# Reshaping a Nanobody Interface, Change by Change

The target is a bacterial UPF0033 domain-containing protein, and the binder is a nanobody.

Target sequence: MSQRHVLDCHRLLCPLPVIRVQDRVAQLAPGDELEAVCTDSGALSDIPAWCRLNGHQVLETRENDGEYVVVLRVGGDPA

Starting nanobody: EVQLVESGGGLVQAGGSLRLSCVASGITISHDFMAWYRQPPGNERDWVATIWRDRLYYADSVKGRFTVSRDNAKNTLYLQMNSLEPEDTATYYCWDYDNDIWGQGTLVTVSS

This is the structural model for those sequences.
Amino acid sequence: MSQRHVLDCHRLLCPLPVIRVQDRVAQLAPGDELEAVCTDSGALSDIPAWCRLNGHQVLETRENDGEYVVVLRVGGDPA
Amino acid sequence: EVQLVESGGGLVQAGGSLRLSCVASGITISHDFMAWYRQPPGNERDWVATIWRDRLYYADSVKGRFTVSRDNAKNTLYLQMNSLEPEDTATYYCWDYDNDIWGQGTLVTVSS
């Protein structure tokens, strides 16, 4: 059963949002979702790039009022 | 009251080593998310290394040459810099994310 988790990445400067996402994803199971809420606009390119390299799926990106949000689904090892 | 103070910067020849210190006052940094950043002359601030709990992270450009560590008894964050190159020339800043404070910076100049 998948769950969506919210990760606070406010005020983290590039590339630290990706590092915090990486650390959190290591604790999640395939199919779980993570919503990373960032204030560095670089997160909209850095997190999706990390997801592609590591087999995770970007479900959504949002930008609103100085927040940049990336929602990802944790990929499984062979998939 | 609450501050981070960097020290240990200076002029060093390429291939040399320096150890930077970041001493915290008014706060305890033992579990904080902390980072070293550097700002080369005329350029934007670049991330160097991060320590969080027992995890260490490094920029590709410094991996294998720099080591970040923390001494909780001395309330101090360190950056050991080995095999220094001219492109490492920058002002180095200590940052505590949890308390949202920066140090004043310490200048490192690496000559060829």
């Amino acid at each position: 059963m998948s769950q969506r988790h919210v990760l606070d990445c406010h005020r983290l400067l590039c590339p630290l949002p990706v590092i915090r996402v990486q650390d959190r994803v290591a604790q999640l199971a395939p199919g779980d979702e993570l919503e990373a809420v960032c204030t560095d606009s670089g997160a909209l390119s850095d997190i999706p790039a990390w997801c592609r390299l590591n087999g995770h799926q970007v479900l959504e990106t949002r930008e609103n009022d100085g927040e940049y949000v990336v929602v990802l689904r944790v990929g499984g090892d062979p998939a | 009251e609450v501050q981070l103070v960097e020290s240990g910067g200076g002029l060093v020849q390429a291939g040399g080593s320096l150890r930077l210190s970041c001493v915290a006052s008014g706060i305890t940094i033992s579990h904080d998310f902390m980072a070293w950043y550097r700002q080369p002359p005329g350029n934007e601030r670049d991330w160097v290394a991060t320590i969080w709990r027992d995890r260490l992270y490094y920029a590709d450009s410094v991996k294998g040459r720099f080591t970040v560590s923390r001494d909780n008894a001395k309330n101090t964050l360190y950056l050991q810099m080995n095999s220094l190159e001219p492109e490492d020339t920058a002002t180095y800043y200590c940052w505590d994310y949890d308390n949202d404070i920066w140090g004043q910076g310490t200048l490192v100049t690496v000559s060829s």

Nobody has measured binding for any design here: the structures and the outcomes alike are computed predictions.

## Round 1: Y97E

Residues are numbered sequentially along each chain shown. Y97 sits in the binder's CDR3 loop. The starting design had no reliable modelled placement on the target, so no contacts could be assigned to this tyrosine. The change swapped its aromatic ring for a shorter, negatively charged side chain.

Y97E was predicted to bind worse than the starting design, which stayed the best design so far. E97 had no dependable placement either, so the contacts don't explain the result. Losing the aromatic ring may have mattered.

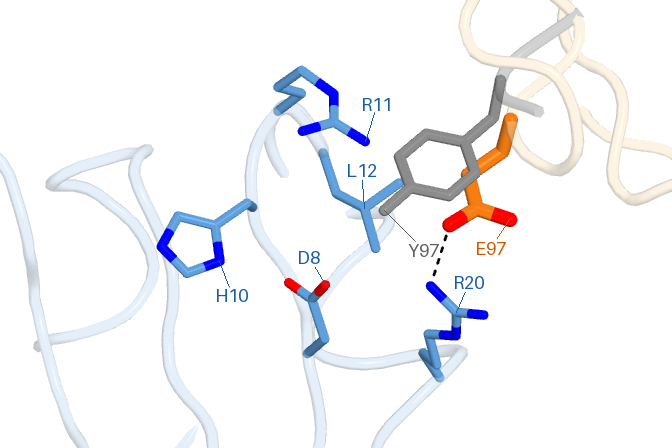
Close-up of Y97E, with the old side chain gray, the new one orange and target residues D8, H10, R11, L12 and R20 blue. Each close-up shows one of several predicted models, with close polar atoms joined by dashes; only those that persist from model to model count as bonds in the text.

## Round 2: R55Y + Y97I + D100N

These changes were made together on the starting design. In CDR2, R55Y replaced a positive charge with an aromatic ring. In CDR3, Y97I replaced an aromatic ring with a smaller greasy side chain, and D100N removed a negative charge while keeping a similar size. None of the old residues had contacts that could be trusted.

Predicted affinity was lower, and the starting design was kept. The new residues had no reliable placement, so the loss can't be traced to any one of them. The missing ring at 97 and the missing charge at 100 are both possible causes.

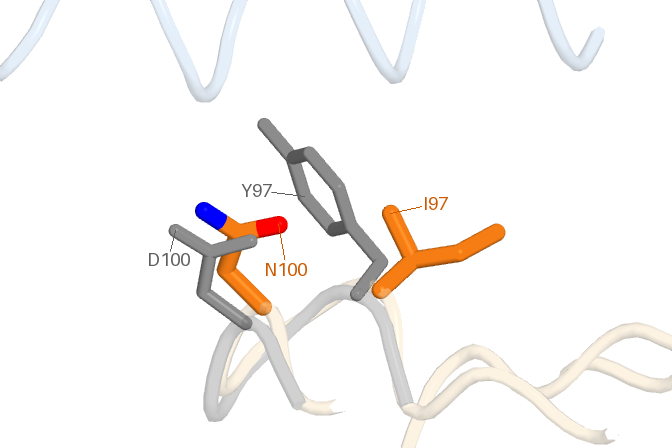
Close-up of Y97I and D100N, with the old binder laid onto the new pose; no target residue is close enough to be drawn.

## Round 3: W52E + R55M + Y97W

This round also started from the original nanobody. W52E put a negative charge in CDR2 in place of a large ring, R55M exchanged a charged side chain for a flexible greasy one, and Y97W enlarged the aromatic group in CDR3. The old residues again had no contacts to describe.

The combination was predicted to bind better, and all three changes were carried forward. The model now placed the binder with confidence. E52 formed a salt bridge with the target's R20, although it also lay near the like-charged D23. M55 only grazed D23. W97 packed against D8, R11, L12 and R20, its side chain hydrogen-bonded to the backbone of H10, and its own backbone hydrogen-bonded to R11. Opposite charges at E52 and R20 and the broad ring at 97 probably helped, but the changes weren't separated.

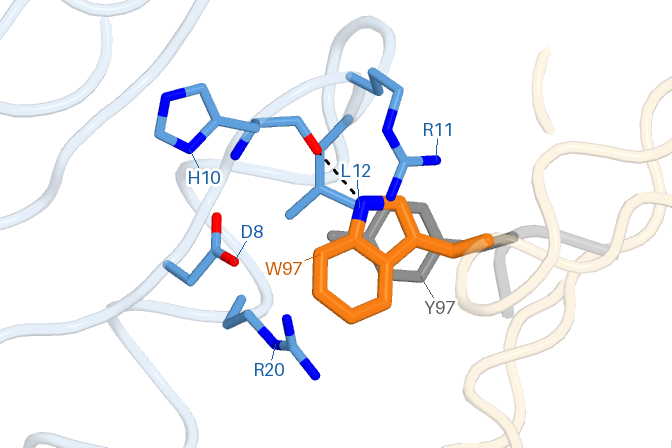
Close-up of Y97W with target residues D8, H10, R11, L12 and R20.

## Round 4: Y57H

In the best design so far, Y57 in CDR2 packed against the target's I19 and D23 and hydrogen-bonded to D23. The change replaced the phenol ring with histidine's smaller ring, which can carry a positive charge.

Y57H was predicted to bind better and became part of the best design. H57 kept the same contacts with I19 and D23, while neighboring M55 now packed more firmly on D23. One plausible reason is that a ring able to carry positive charge suits a spot beside a negative aspartate.

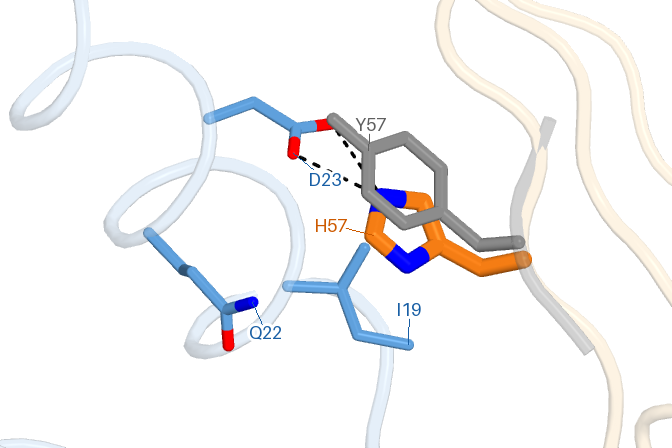
Close-up of Y57H with target residues I19, Q22 and D23.

## Round 5: F33Y + M55V

F33, in CDR1, packed on the target's L12, L16 and R20, and M55 packed on D23. F33Y added a hydroxyl group to the ring, while M55V shortened the CDR2 side chain.

Predicted affinity was about the same, so neither change was carried forward. Y33 still packed on L12 and R20 but no longer on L16, and V55 made only slight contact with D23. Keeping an aromatic ring at 33 may have limited the cost, though the paired test can't show whether one change offset the other.

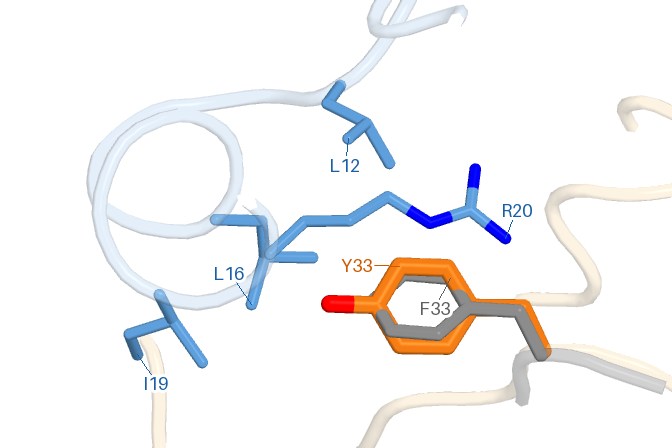
Close-up of F33Y with target residues L12, L16, I19 and R20.

## Round 6: D100W

In CDR3, D100 packed against the target's R11 and formed a salt bridge with it. The change replaced this small, negatively charged residue with a bulky, uncharged one.

D100W was predicted to bind far worse, and D100 was retained. The model no longer gave a dependable placement, so W100 has no contacts to report. The likely reason is the loss of the negative charge that had paired with R11, perhaps made worse by the added bulk.

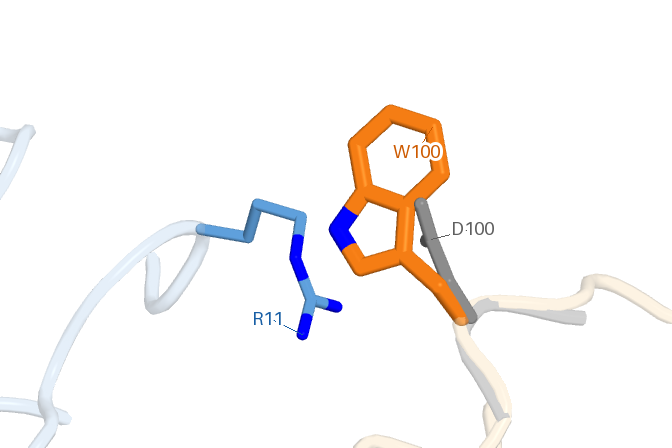
Close-up of D100W, with the variant laid onto the earlier design's pose, and target residue R11.

## Round 7: W97Y

This change tested position 97 alone. W97 packed on D8, R11, L12 and R20, with a side-chain hydrogen bond to the backbone of H10 and a backbone hydrogen bond to R11. Tyrosine is also aromatic, but smaller.

With tyrosine there, the nanobody was predicted to bind worse, and W97 stayed. Y97 hydrogen-bonded to the backbone of both D8 and H10 and still packed on R11, L12 and R20. However, the backbone hydrogen bond to R11 was gone, and F33 no longer packed on L16. The smaller ring probably filled this part of the interface less well.

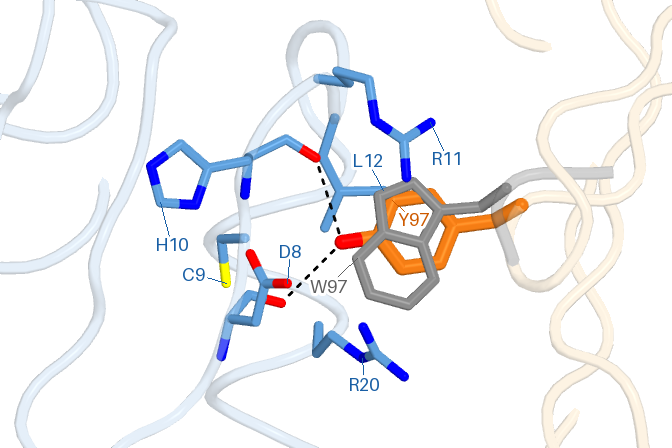
Close-up of W97Y with target residues D8, C9, H10, R11, L12 and R20.

## Round 8: F33M + W97Q

Both changes removed an aromatic ring. F33 packed on L12, L16 and R20, while W97 held the broader set of contacts described in the previous round. Methionine is greasy and flexible; glutamine is polar and uncharged.

The pair was predicted to bind worse, leaving the best design unchanged. M33 packed only on L16. Q97 kept a hydrogen bond to the backbone of H10 but packed only on L12, and D100 lost its packing on R11. Losing aromatic surface is a reasonable explanation, but the shares of the two changes remain unknown.

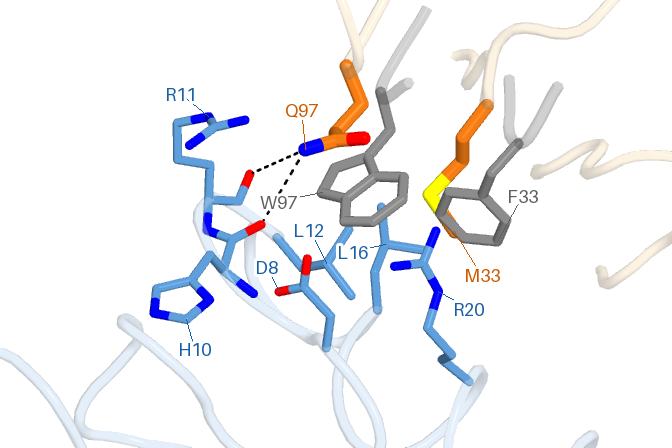
Close-up of W97Q and F33M with target residues D8, H10, R11, L12, L16 and R20.

## Round 9: R53E

R53, in CDR2, made only marginal contact with the target's Q27. The change reversed its charge from positive to negative.

R53E made little difference to predicted affinity and was not carried forward. E53 had no steady contact with the target. The position probably sits too far out for its charge to matter much.

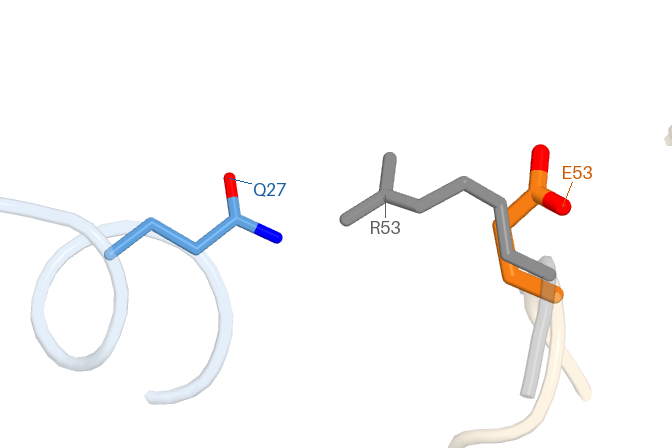
Close-up of R53E with target residue Q27.

## Round 10: H57M + D100E

H57 packed on I19 and D23 and hydrogen-bonded to D23, while D100 packed on R11 and formed a salt bridge with it. H57M substituted a greasy side chain for a polar ring. D100E kept the negative charge but lengthened the side chain.

Together, they were predicted to bind far worse, and both original residues were kept. Neither new residue had a reliable placement. Methionine can't replace histidine's hydrogen bond to D23, and glutamate's extra length may not have suited the space by R11, but the test can't apportion the loss.

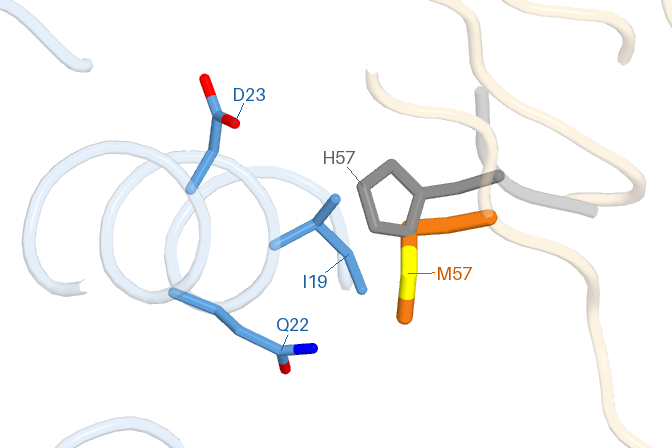
Close-up of H57M with target residues I19, Q22 and D23.

## Round 11: H31D + T50M

H31, in CDR1, had no steady target contact. T50, in CDR2, packed on the target's L16. H31D introduced a negative charge, and T50M introduced a longer, greasier side chain.

The modified nanobody was predicted to bind better, and both changes were carried forward. D31 still had no steady contact, whereas M50 packed on I19 as well as L16. Extra greasy surface against leucine and isoleucine may explain the gain, though a contribution from H31D can't be excluded.

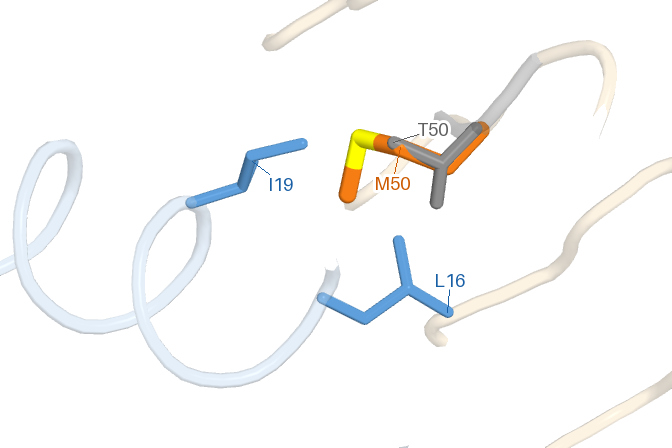
Close-up of T50M with target residues L16 and I19.

## Round 12: F33N + M50L + D100K

F33 packed on L12, L16 and R20, M50 on L16 and I19, and D100 on R11, where it also formed a salt bridge. The changes put a small polar residue at 33, a different greasy residue at 50 and a positive charge at 100.

Predicted affinity was far lower, so none was carried forward. No new residue had a dependable placement. K100 would have brought like charge toward R11, and N33 lacked the greasy ring, but their effects weren't separated from that of M50L.

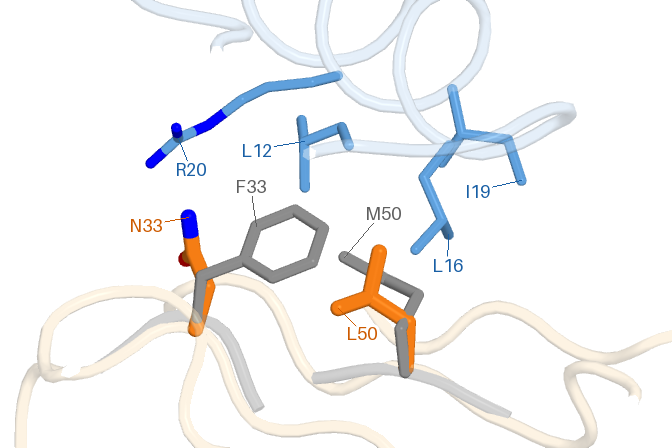
Close-up of F33N and M50L, with the variant laid onto the earlier design's pose, and target residues L12, L16, I19 and R20.

## Round 13: F33Q + E52F + W95S

F33 packed on L12, L16 and R20. E52 formed its salt bridge with R20 while lying near D23, and W95 in CDR3 packed on L12. The changes put a polar side chain at 33, an uncharged ring at 52 and a very small residue at 95.

This combination was predicted to bind far worse and was set aside. The new residues had no reliable placement. Greasy contact and a charge pair were lost together, so no single change can be blamed.

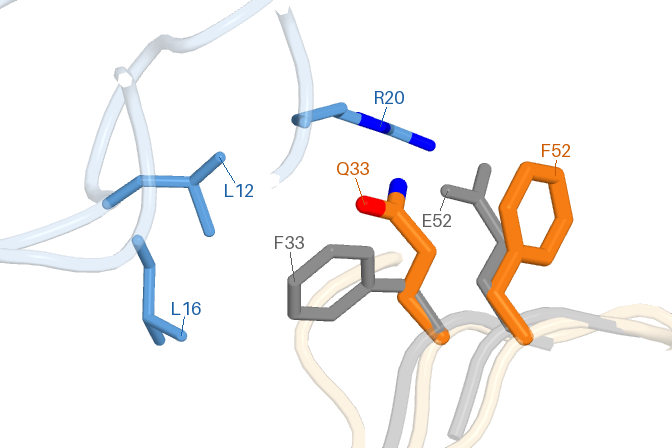
Close-up of F33Q and E52F, with the variant laid onto the earlier design's pose, and target residues L12, L16 and R20.

## Round 14: H57Y + W95Y

H57 packed on I19 and D23 with a hydrogen bond to D23, and W95 packed on L12. H57Y restored the starting residue, while W95Y reduced the size of the CDR3 ring.

The result was predicted to bind far worse, and H57 and W95 remained. Neither tyrosine had a dependable placement. Y57 had been accommodated in an earlier design, so the smaller ring at 95 may have contributed much of the loss, but this pair doesn't prove it.

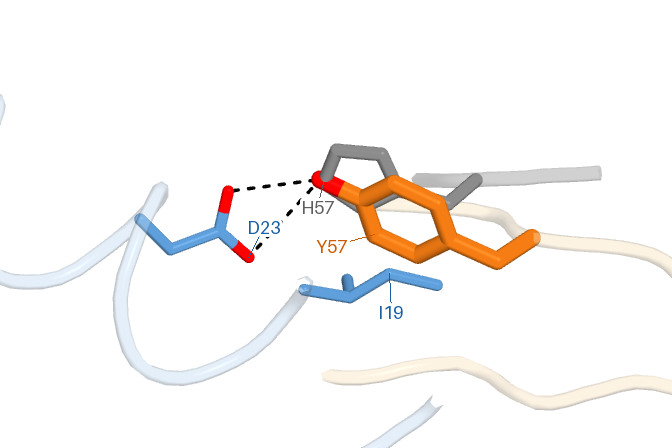
Close-up of H57Y with target residues I19 and D23.

## Round 15: D32H + L56P

Neither D32 in CDR1 nor L56 in CDR2 had a steady target contact. D32H removed a negative charge and added a ring, while L56P introduced a more rigid residue.

The pair was predicted to bind better, and both changes were carried forward. H32 and P56 still had no steady contact, so direct contacts don't explain the gain. Proline's rigidity might have steadied the loop, but that is only a possibility.

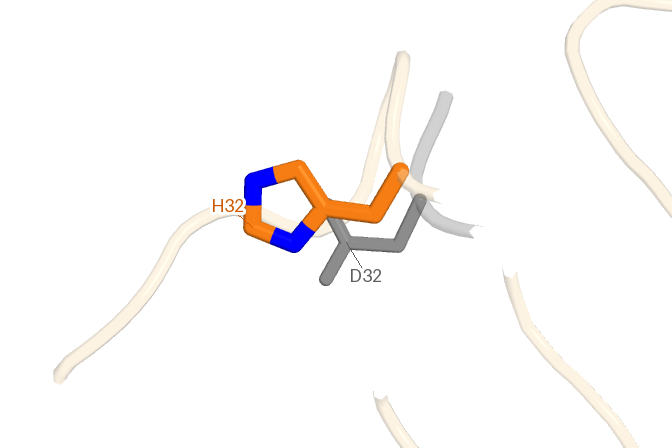
Close-up of D32H; no target residue is close enough to be drawn.

## Round 16: E52Q

E52 formed a salt bridge with R20 despite the nearby negative charge of D23. Glutamine is similar in size but has no charge, making this a focused test of position 52.

E52Q was predicted to bind far worse, and E52 stayed. Q52 hydrogen-bonded to R20 and D23 and packed on D23, yet these contacts did not preserve predicted affinity. The loss of charge pairing with R20 is the likeliest reason.

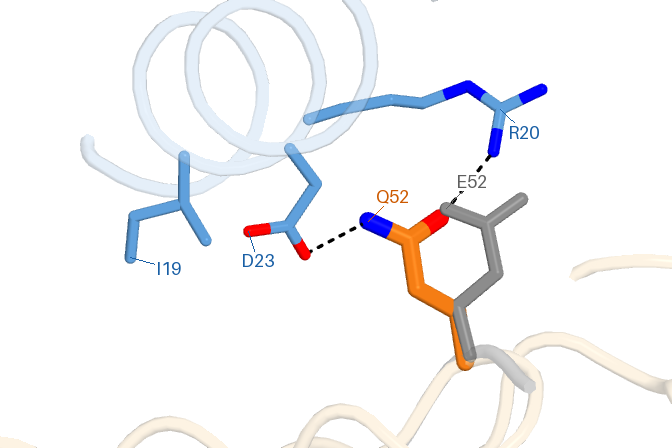
Close-up of E52Q with target residues I19, R20 and D23.

## The final design

The overall best was the design from round 15, predicted to bind far better than the starting nanobody. It combines H31D, D32H, T50M, W52E, R55M, L56P, Y57H and Y97W.

Final nanobody: EVQLVESGGGLVQAGGSLRLSCVASGITISDHFMAWYRQPPGNERDWVAMIERDMPHYADSVKGRFTVSRDNAKNTLYLQMNSLEPEDTATYYCWDWDNDIWGQGTLVTVSS

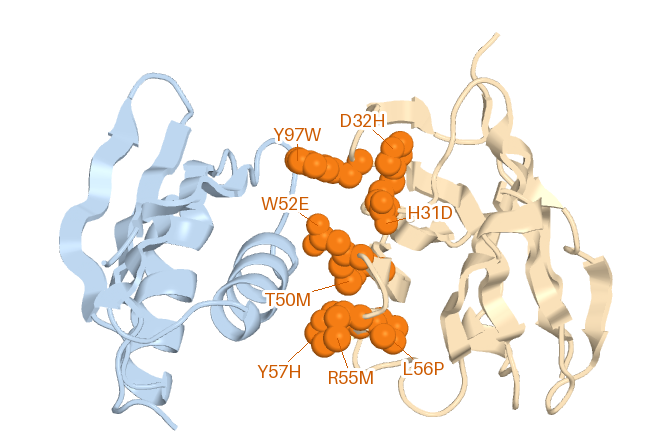
The whole final complex, with the target pale blue, the binder pale orange and the side chains that differ from the start shown as orange spheres.

## What this target wants from a binder

The predictions favor a binder that combines greasy and aromatic surface with well-placed charges. Position 97 favors tryptophan: tyrosine alone lowered predicted affinity. F33 covers L12, L16 and R20. Tyrosine there was tolerated alongside M55V, while methionine, asparagine and glutamine appeared only in losing combinations. W95 packs on R11 and L12, and its smaller replacements also lost, though never in isolation.

Toward L16 and I19, a greasy residue at 50 looks useful. Methionine arrived in a winning pair, and leucine's failure came amid other changes. The unchanged framework residue W47 also packs here, touching P15 as well.

Charge matters most clearly at 52 and 100. Glutamate at 52 pairs with R20, and neutral glutamine was predicted to be far worse. Aspartate at 100 pairs with R11, and tryptophan was far worse; glutamate and lysine also failed, but only in combinations. Near D23, histidine at 57 improved on tyrosine, while methionine at 55 adds packing that may be dispensable.

The predictions advise against removing the charges at 52 or 100, or shrinking the ring at 97. They also caution against making 33 polar without an aromatic ring. Position 53 seems permissive, and the gain from D32H and L56P shows that residues without steady contacts can still matter, for reasons the contacts leave open.